Student: The target is the glutaredoxin domain of the Drosophila melanogaster cysteine-rich protein CG31559: NAKNFKEKDLGKVVLYTTSMGIIRETYTKCANVKQILRTLLVKFEERDVFMSVEYQAEMRQRMQSGQVRVPQLYVEGQHIGDAETVERMNESGELRQLLKPYKSMA

The starting design is a 66-residue minibinder: PYYDKERVEELASQAVTKFRALLADDDSTMSDILEVNNKYVAEMKKVSDLSTAEPVGIMDREFFAQ

Backbone model:
């Protein structure tokens, strides 16, 4: 009973994340990725895993794992990676190029 | 929103206690923490008309209070 995440996420940049501070390392990683995306002026949808059991279930299905790990970046249904991946791509300039079509209008 | 303040505070305190125990346990995972959060939110919805964001915010503030 798999969902078609590519169809659901068409045209979207999606970040599974949390704003909850109780897990300090995870909070910091999420904040860093959000700041990177905001600095690049990318329009993205935040899916906070503390706010929805549905987001938790989505992640388990998409990652084929019983564990939920945030942050995770998806672009049009394709998994890009976690904080380390996003930070590395940002440093290399790859992230700016990948996300260019999704920039917010000023 | 309507809610029983005393019961809401009790539930938040119980959740914080569980989170602190999980954070002290090196084997705990994000999924373990989310399970506690899910149960806490479910209990809050039984005693209030709060949305999901409000119970999560209450617990977060309670966790960082001394």
């Amino acid at each position: 009973n798999a969902k078609n995440f590519k169809e659901k996420d068409l045209g979207k940049v999606v970040l599974y994340t949390t704003s909850m501070g109780i897990i300090r390392e995870t909070y910091t990683k999420c904040a860093n990725v959000k700041q990177i995306l905001r600095t690049l002026l990318v329009k993205f949808e935040e899916r906070d895993v503390f706010m929805s059991v549905e987001y938790q279930a989505e992640m388990r299905q998409r990652m084929q794992s019983g564990q939920v790990r945030v942050p995770q970046l998806y672009v049009e249904g394709q998994h890009i990676g976690d904080a380390e991946t996003v930070e590395r791509m940002n440093e290399s300039g790859e992230l700016r190029q990948l996300l260019k079509p999704y920039k917010s209008m000023a | 929103p309507y809610y029983d303040k005393e019961r809401v505070e009790e539930l938040a305190s119980q959740a914080v206690t569980k989170f602190r125990a999980l954070l002290a346990d090196d084997d705990s995972t994000m999924s373990d923490i989310l399970e506690v959060n899910n149960k806490y939110v479910a209990e809050m919805k039984k005693v209030s008309d709060l949305s999901t964001a409000e119970p999560v915010g209450i617990m977060d503030r309670e966790f960082f209070a001394q």

Where do they meet?

Tutor: Every structure and binding effect here is predicted, and none is measured. The binder's second helix lies against the target's Ile23, Val49, Phe50, Gln56 and Val68. Its third helix covers the target's Met51 and a loop carrying Met20, Gly21 and Ile22. Each trial edits the incumbent, the best design so far, and is judged against it.

Student: What does tryptophan in place of Ile33 do, in the second helix?

Tutor: It is predicted to be strongly deleterious. Isoleucine rests against the target's Ile23 and Phe50, whereas the edited binder has no reliable placement. The large ring may be hard to accommodate in this particular sequence.

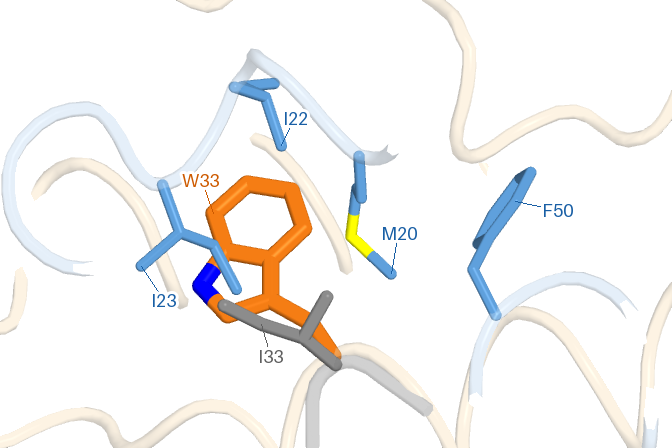
Tryptophan in place of Ile33, near target Met20, Ile22, Ile23 and Phe50, with the old side chain gray, the new one orange and target residues blue. The close-ups each come from a single predicted structure, whose polar contacts are dashed; some don't hold up in repeat predictions, and the text doesn't count them.

Student: What about tyrosine in place of Asp60 and leucine in place of Phe64, in the third helix?

Tutor: The pair is predicted to be deleterious. Tyrosine still touches the target's Met20 but loses aspartate's hydrogen bond to the Gly21 backbone. Leucine keeps target Ile22 and trades Gly21 for Met20. The binder also shifts, parting its Thr29 from target Gln67. Neither edit can be blamed alone.

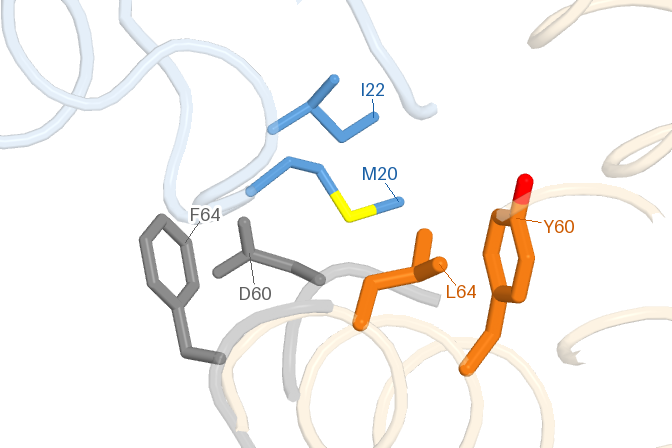
Tyrosine in place of Asp60 and leucine in place of Phe64, by target Met20 and Ile22, with the old binder overlaid on the new pose.

Student: And methionine in place of Leu34, in the second helix?

Tutor: That is predicted to be deleterious. Leucine nestles among the target's Val49, Phe50, Gln56 and Val68. Methionine loses both valines as the binder moves, suggesting that a branched side chain fills this spot better.

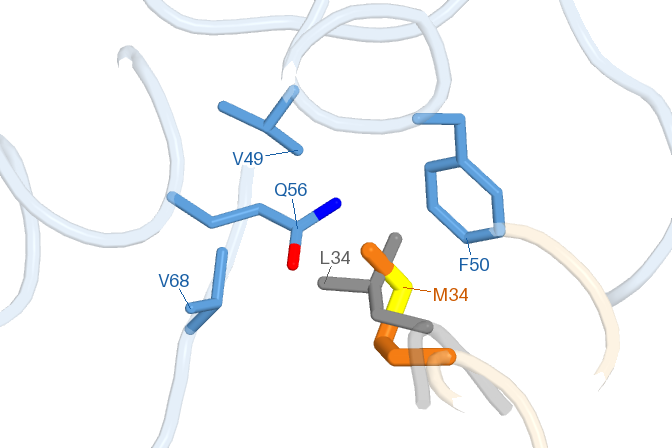
Methionine in place of Leu34, among target Val49, Phe50, Gln56 and Val68.

Student: How about glutamine in place of Ser31, in the second helix, with leucine in place of Met59, in the third?

Tutor: The predicted effect is neutral, so the incumbent stays. Serine hydrogen-bonds to the target's Arg60 and the backbones of Gly66 and Val68. Glutamine keeps only the Val68 bond but lies along Gln67 and Val68, which may compensate. Leucine, like methionine, touches target Met20.

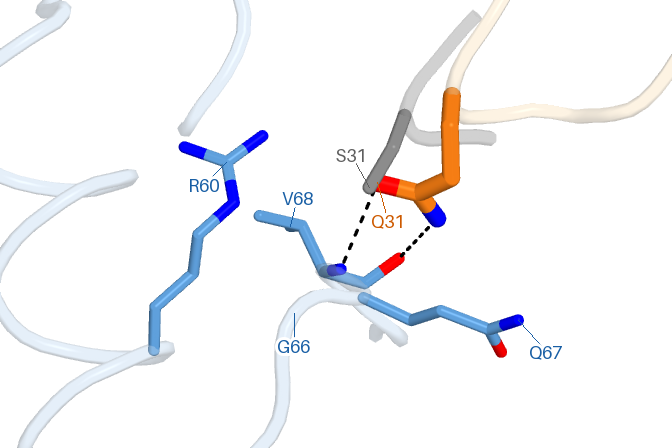
Glutamine in place of Ser31, beside target Arg60, Gly66, Gln67 and Val68.

Student: What happens with tyrosine in place of Leu34?

Tutor: The prediction is strongly deleterious. No dependable pose emerges, so there are no new contacts to inspect. Leucine's largely nonpolar niche may be too tight for a ring tipped with a hydroxyl. Together with the methionine result, this suggests that shape matters here.

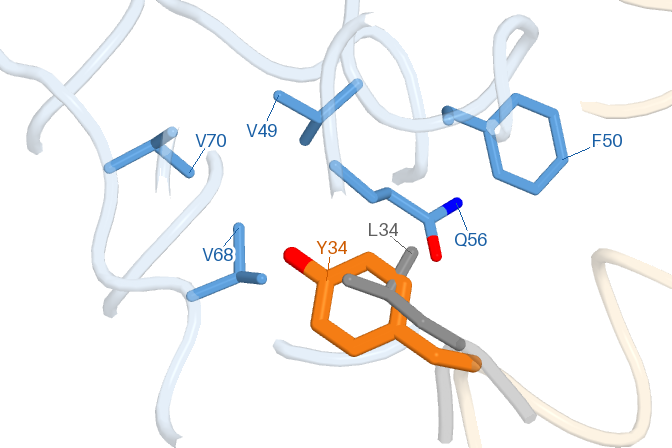
Tyrosine in place of Leu34, with target Val49, Phe50, Gln56, Val68 and Val70.

Student: And histidine in place of Thr29 with serine in place of Met30, where a loop enters the second helix?

Tutor: Together they are predicted to be highly deleterious. In the incumbent, threonine hydrogen-bonds to target Gln67, and methionine meets target Ile23, Phe50 and Val68. The edited binder cannot be placed with confidence. Small, polar serine plausibly leaves that hydrophobic patch uncovered, though histidine may contribute.

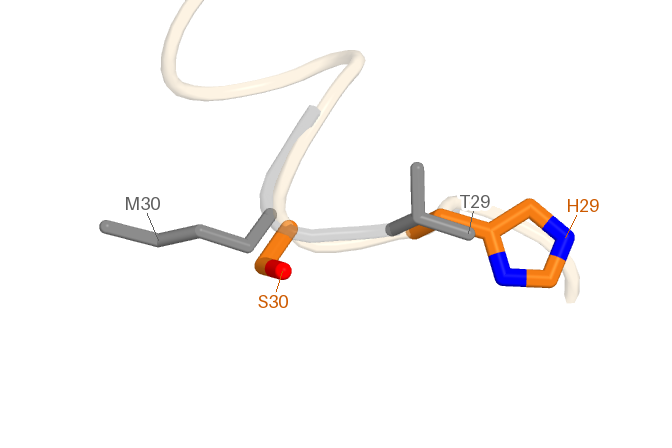
Histidine in place of Thr29 and serine in place of Met30, with the old binder superimposed on the new pose.

Student: What of phenylalanine in place of Asn37, in the second helix, plus glutamine in place of Phe64?

Tutor: This combination is predicted to be deleterious. The new ring still touches target Phe50 but cannot make asparagine's hydrogen bond to its backbone. Glutamine bonds to target Arg24 while giving up the packing against Gly21 and Ile22. Either loss could matter.

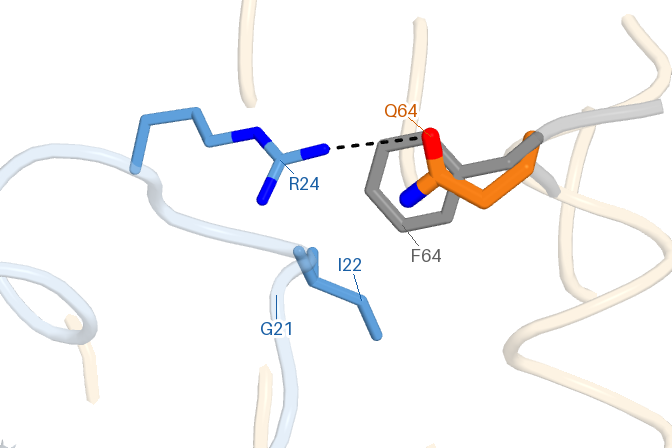
Glutamine in place of Phe64, near target Gly21, Ile22 and Arg24.

Student: What comes of glutamate in place of Ser13, in the first helix, with glutamate in place of Asp60 and serine in place of Ala65, in the third?

Tutor: They are predicted to be strongly beneficial, and all three enter the incumbent. The contacts don't explain the gain. Positions 13 and 65 have no lasting contact with the target before or after, and Glu60 repeats aspartate's contacts with target Met20 and the Gly21 backbone. Glutamate generally suits helices better than serine or aspartate, which might help, but no edit is isolated.

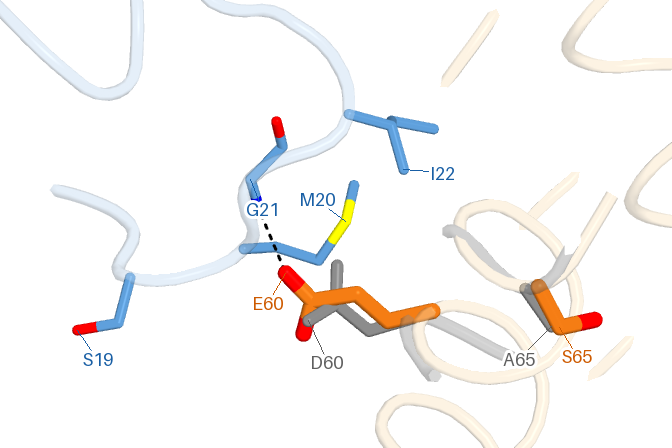
Glutamate in place of Asp60 and serine in place of Ala65, with target Ser19 through Ile22.

Student: How about asparagine in place of Thr29, with phenylalanine in place of Val56 and valine in place of Phe64 in the third helix?

Tutor: That set is predicted to be severely deleterious. Asparagine only grazes target Gln67, losing the hydrogen bond, and Val64 seems too short to reach target Gly21 and Ile22. Phe56 adds target Phe50 to its contacts with Met20 and Met51, but the binder's Thr52 loses Met51. Each edit's share is unclear.

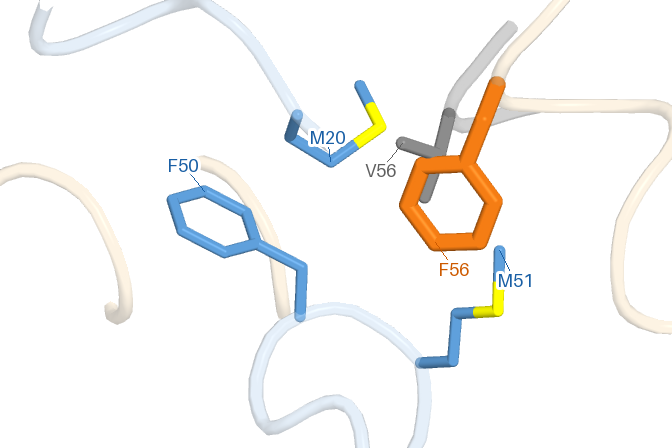
Phenylalanine in place of Val56, by target Met20, Phe50 and Met51.

Student: And leucine in place of Met59 alone?

Tutor: It is predicted to be neutral and is not kept. Contact with target Met20 becomes marginal, which suggests that close packing from this position is dispensable.

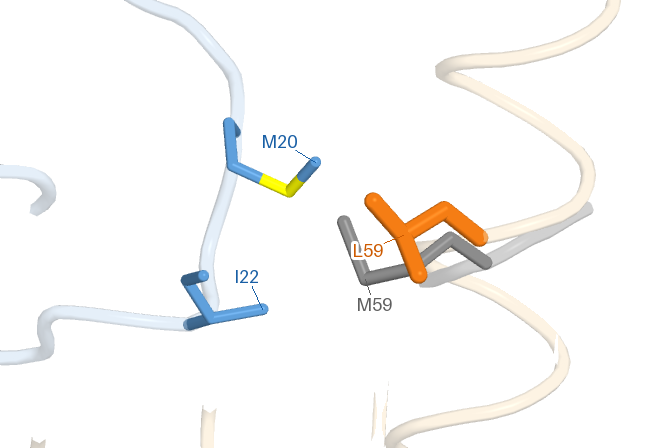
Leucine in place of Met59, near target Met20 and Ile22.

Student: What about glutamate in place of Asp26, in a loop, and leucine in place of Glu43, in the second helix?

Tutor: A strongly deleterious effect is predicted. Neither original residue steadily touches the target, yet the edited binder has no trustworthy pose. The contacts offer no explanation, though an effect on the binder's own fold is possible.

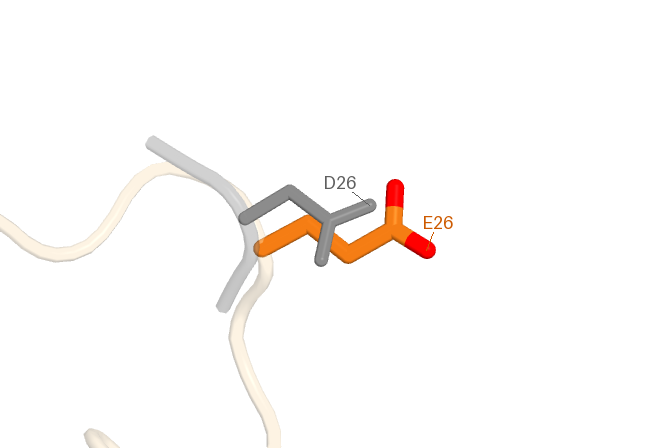
Glutamate in place of Asp26, with the old binder overlaid on the new pose.

Student: And methionine in place of Leu23, in the first helix, together with tryptophan in place of Ile33?

Tutor: The pair is predicted to be neutral, leaving the incumbent unchanged. Methionine only brushes target Ile22, where leucine rests. Tryptophan keeps target Ile23 and exchanges Phe50 for Ile22. So the ring can fit, perhaps because of Met23 or the three edits already carried forward.

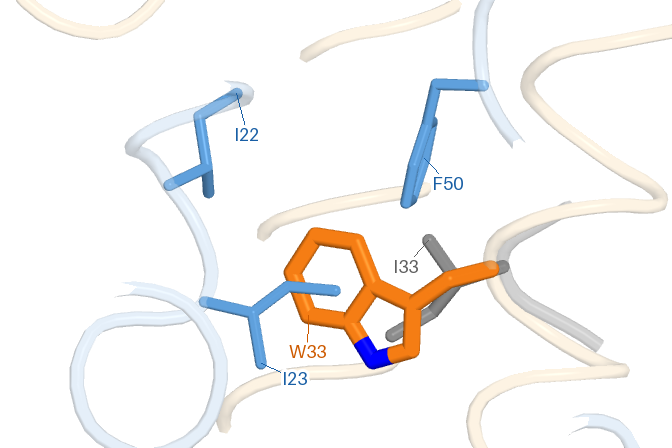
Tryptophan in place of Ile33, beside target Ile22, Ile23 and Phe50.

Student: What does tyrosine in place of Met30 do?

Tutor: It is predicted to be slightly beneficial and joins the incumbent. Tyrosine retains the target's Ile23, Phe50 and Val68 and also reaches Thr26 and Val70. Broader coverage of this mostly hydrophobic patch may explain the small gain.

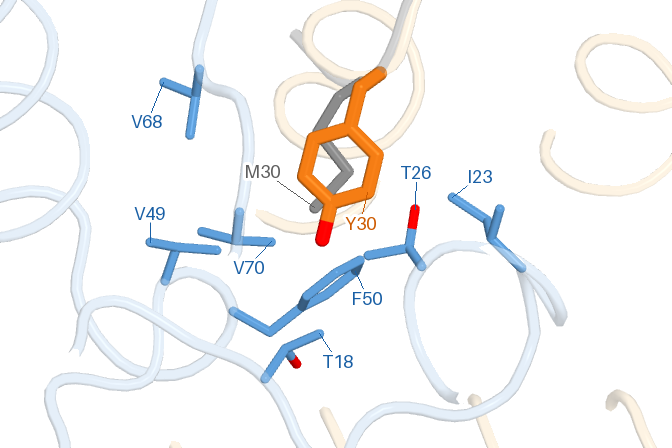
Tyrosine in place of Met30, among target Ile23, Thr26, Phe50, Val68 and Val70.

Student: And methionine in place of Tyr30, with leucine in place of Pro55 in the third helix?

Tutor: These are predicted to be beneficial, and both are kept. Methionine holds target Thr26, Phe50 and Val70 but loses Ile23 and Val68, while the binder's Thr29 gains a hydrogen bond to Gln67. Neither residue at 55 steadily contacts the target. Still, Leu55 is the only difference from the incumbent before Tyr30, so it appears responsible, perhaps because replacing proline steadies the helix.

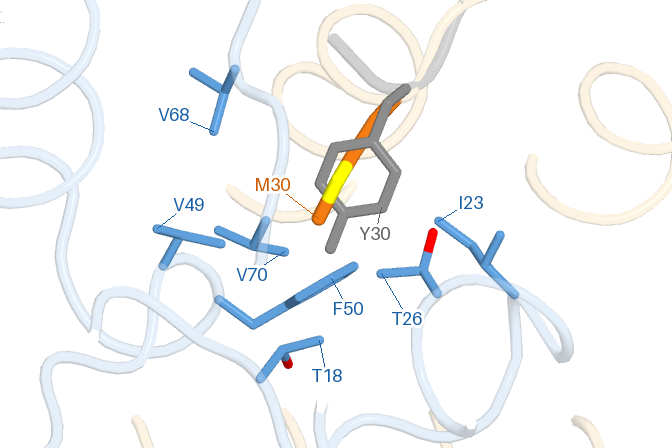
Methionine in place of Tyr30, among target Ile23, Thr26, Phe50, Val68 and Val70.

Student: Which design is best overall?

Tutor: The incumbent from that trial: PYYDKERVEELAEQAVTKFRALLADDDSTMSDILEVNNKYVAEMKKVSDLSTAELVGIMEREFFSQ

It carries Glu13, Leu55, Glu60 and Ser65. It is predicted to be far better than the start, with a confidently modelled interface.

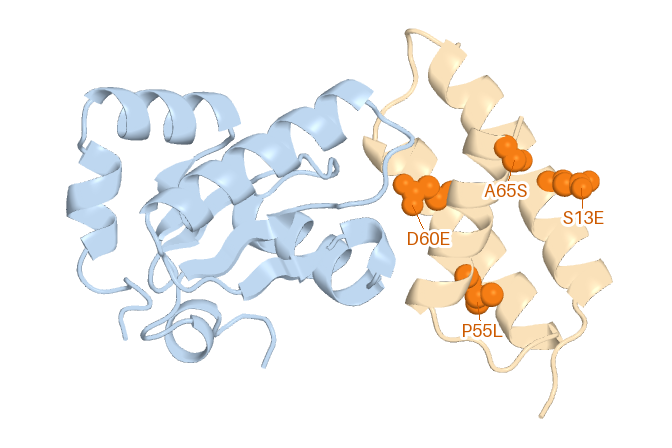
The whole final complex, with the target pale blue, the binder pale orange and side chains that differ from the start as orange spheres.

Student: So what does this target want from a binder?

Tutor: The predictions favor hydrophobic cover around the target's Phe50: branched leucine at binder position 34, methionine or tyrosine at 30, and isoleucine at 33, where tryptophan is tolerated in only one setting. The best design also keeps Val56 against target Met20 and Met51, and Phe19, Phe63 and Phe64 against Ile22. Its polar anchors are Thr29 to target Gln67, Asn38 to Gln56, and Ser31, Asn37 and an acidic residue at 60 to the backbones of Val68, Phe50 and Gly21, respectively.

The predictions disfavor methionine or tyrosine at 34 and, on the evidence of combined edits, a small polar residue at 30 or losing the ring at 64. Away from the interface, they favor leucine over proline at 55 and caution against changing Asp26 and Glu43 together.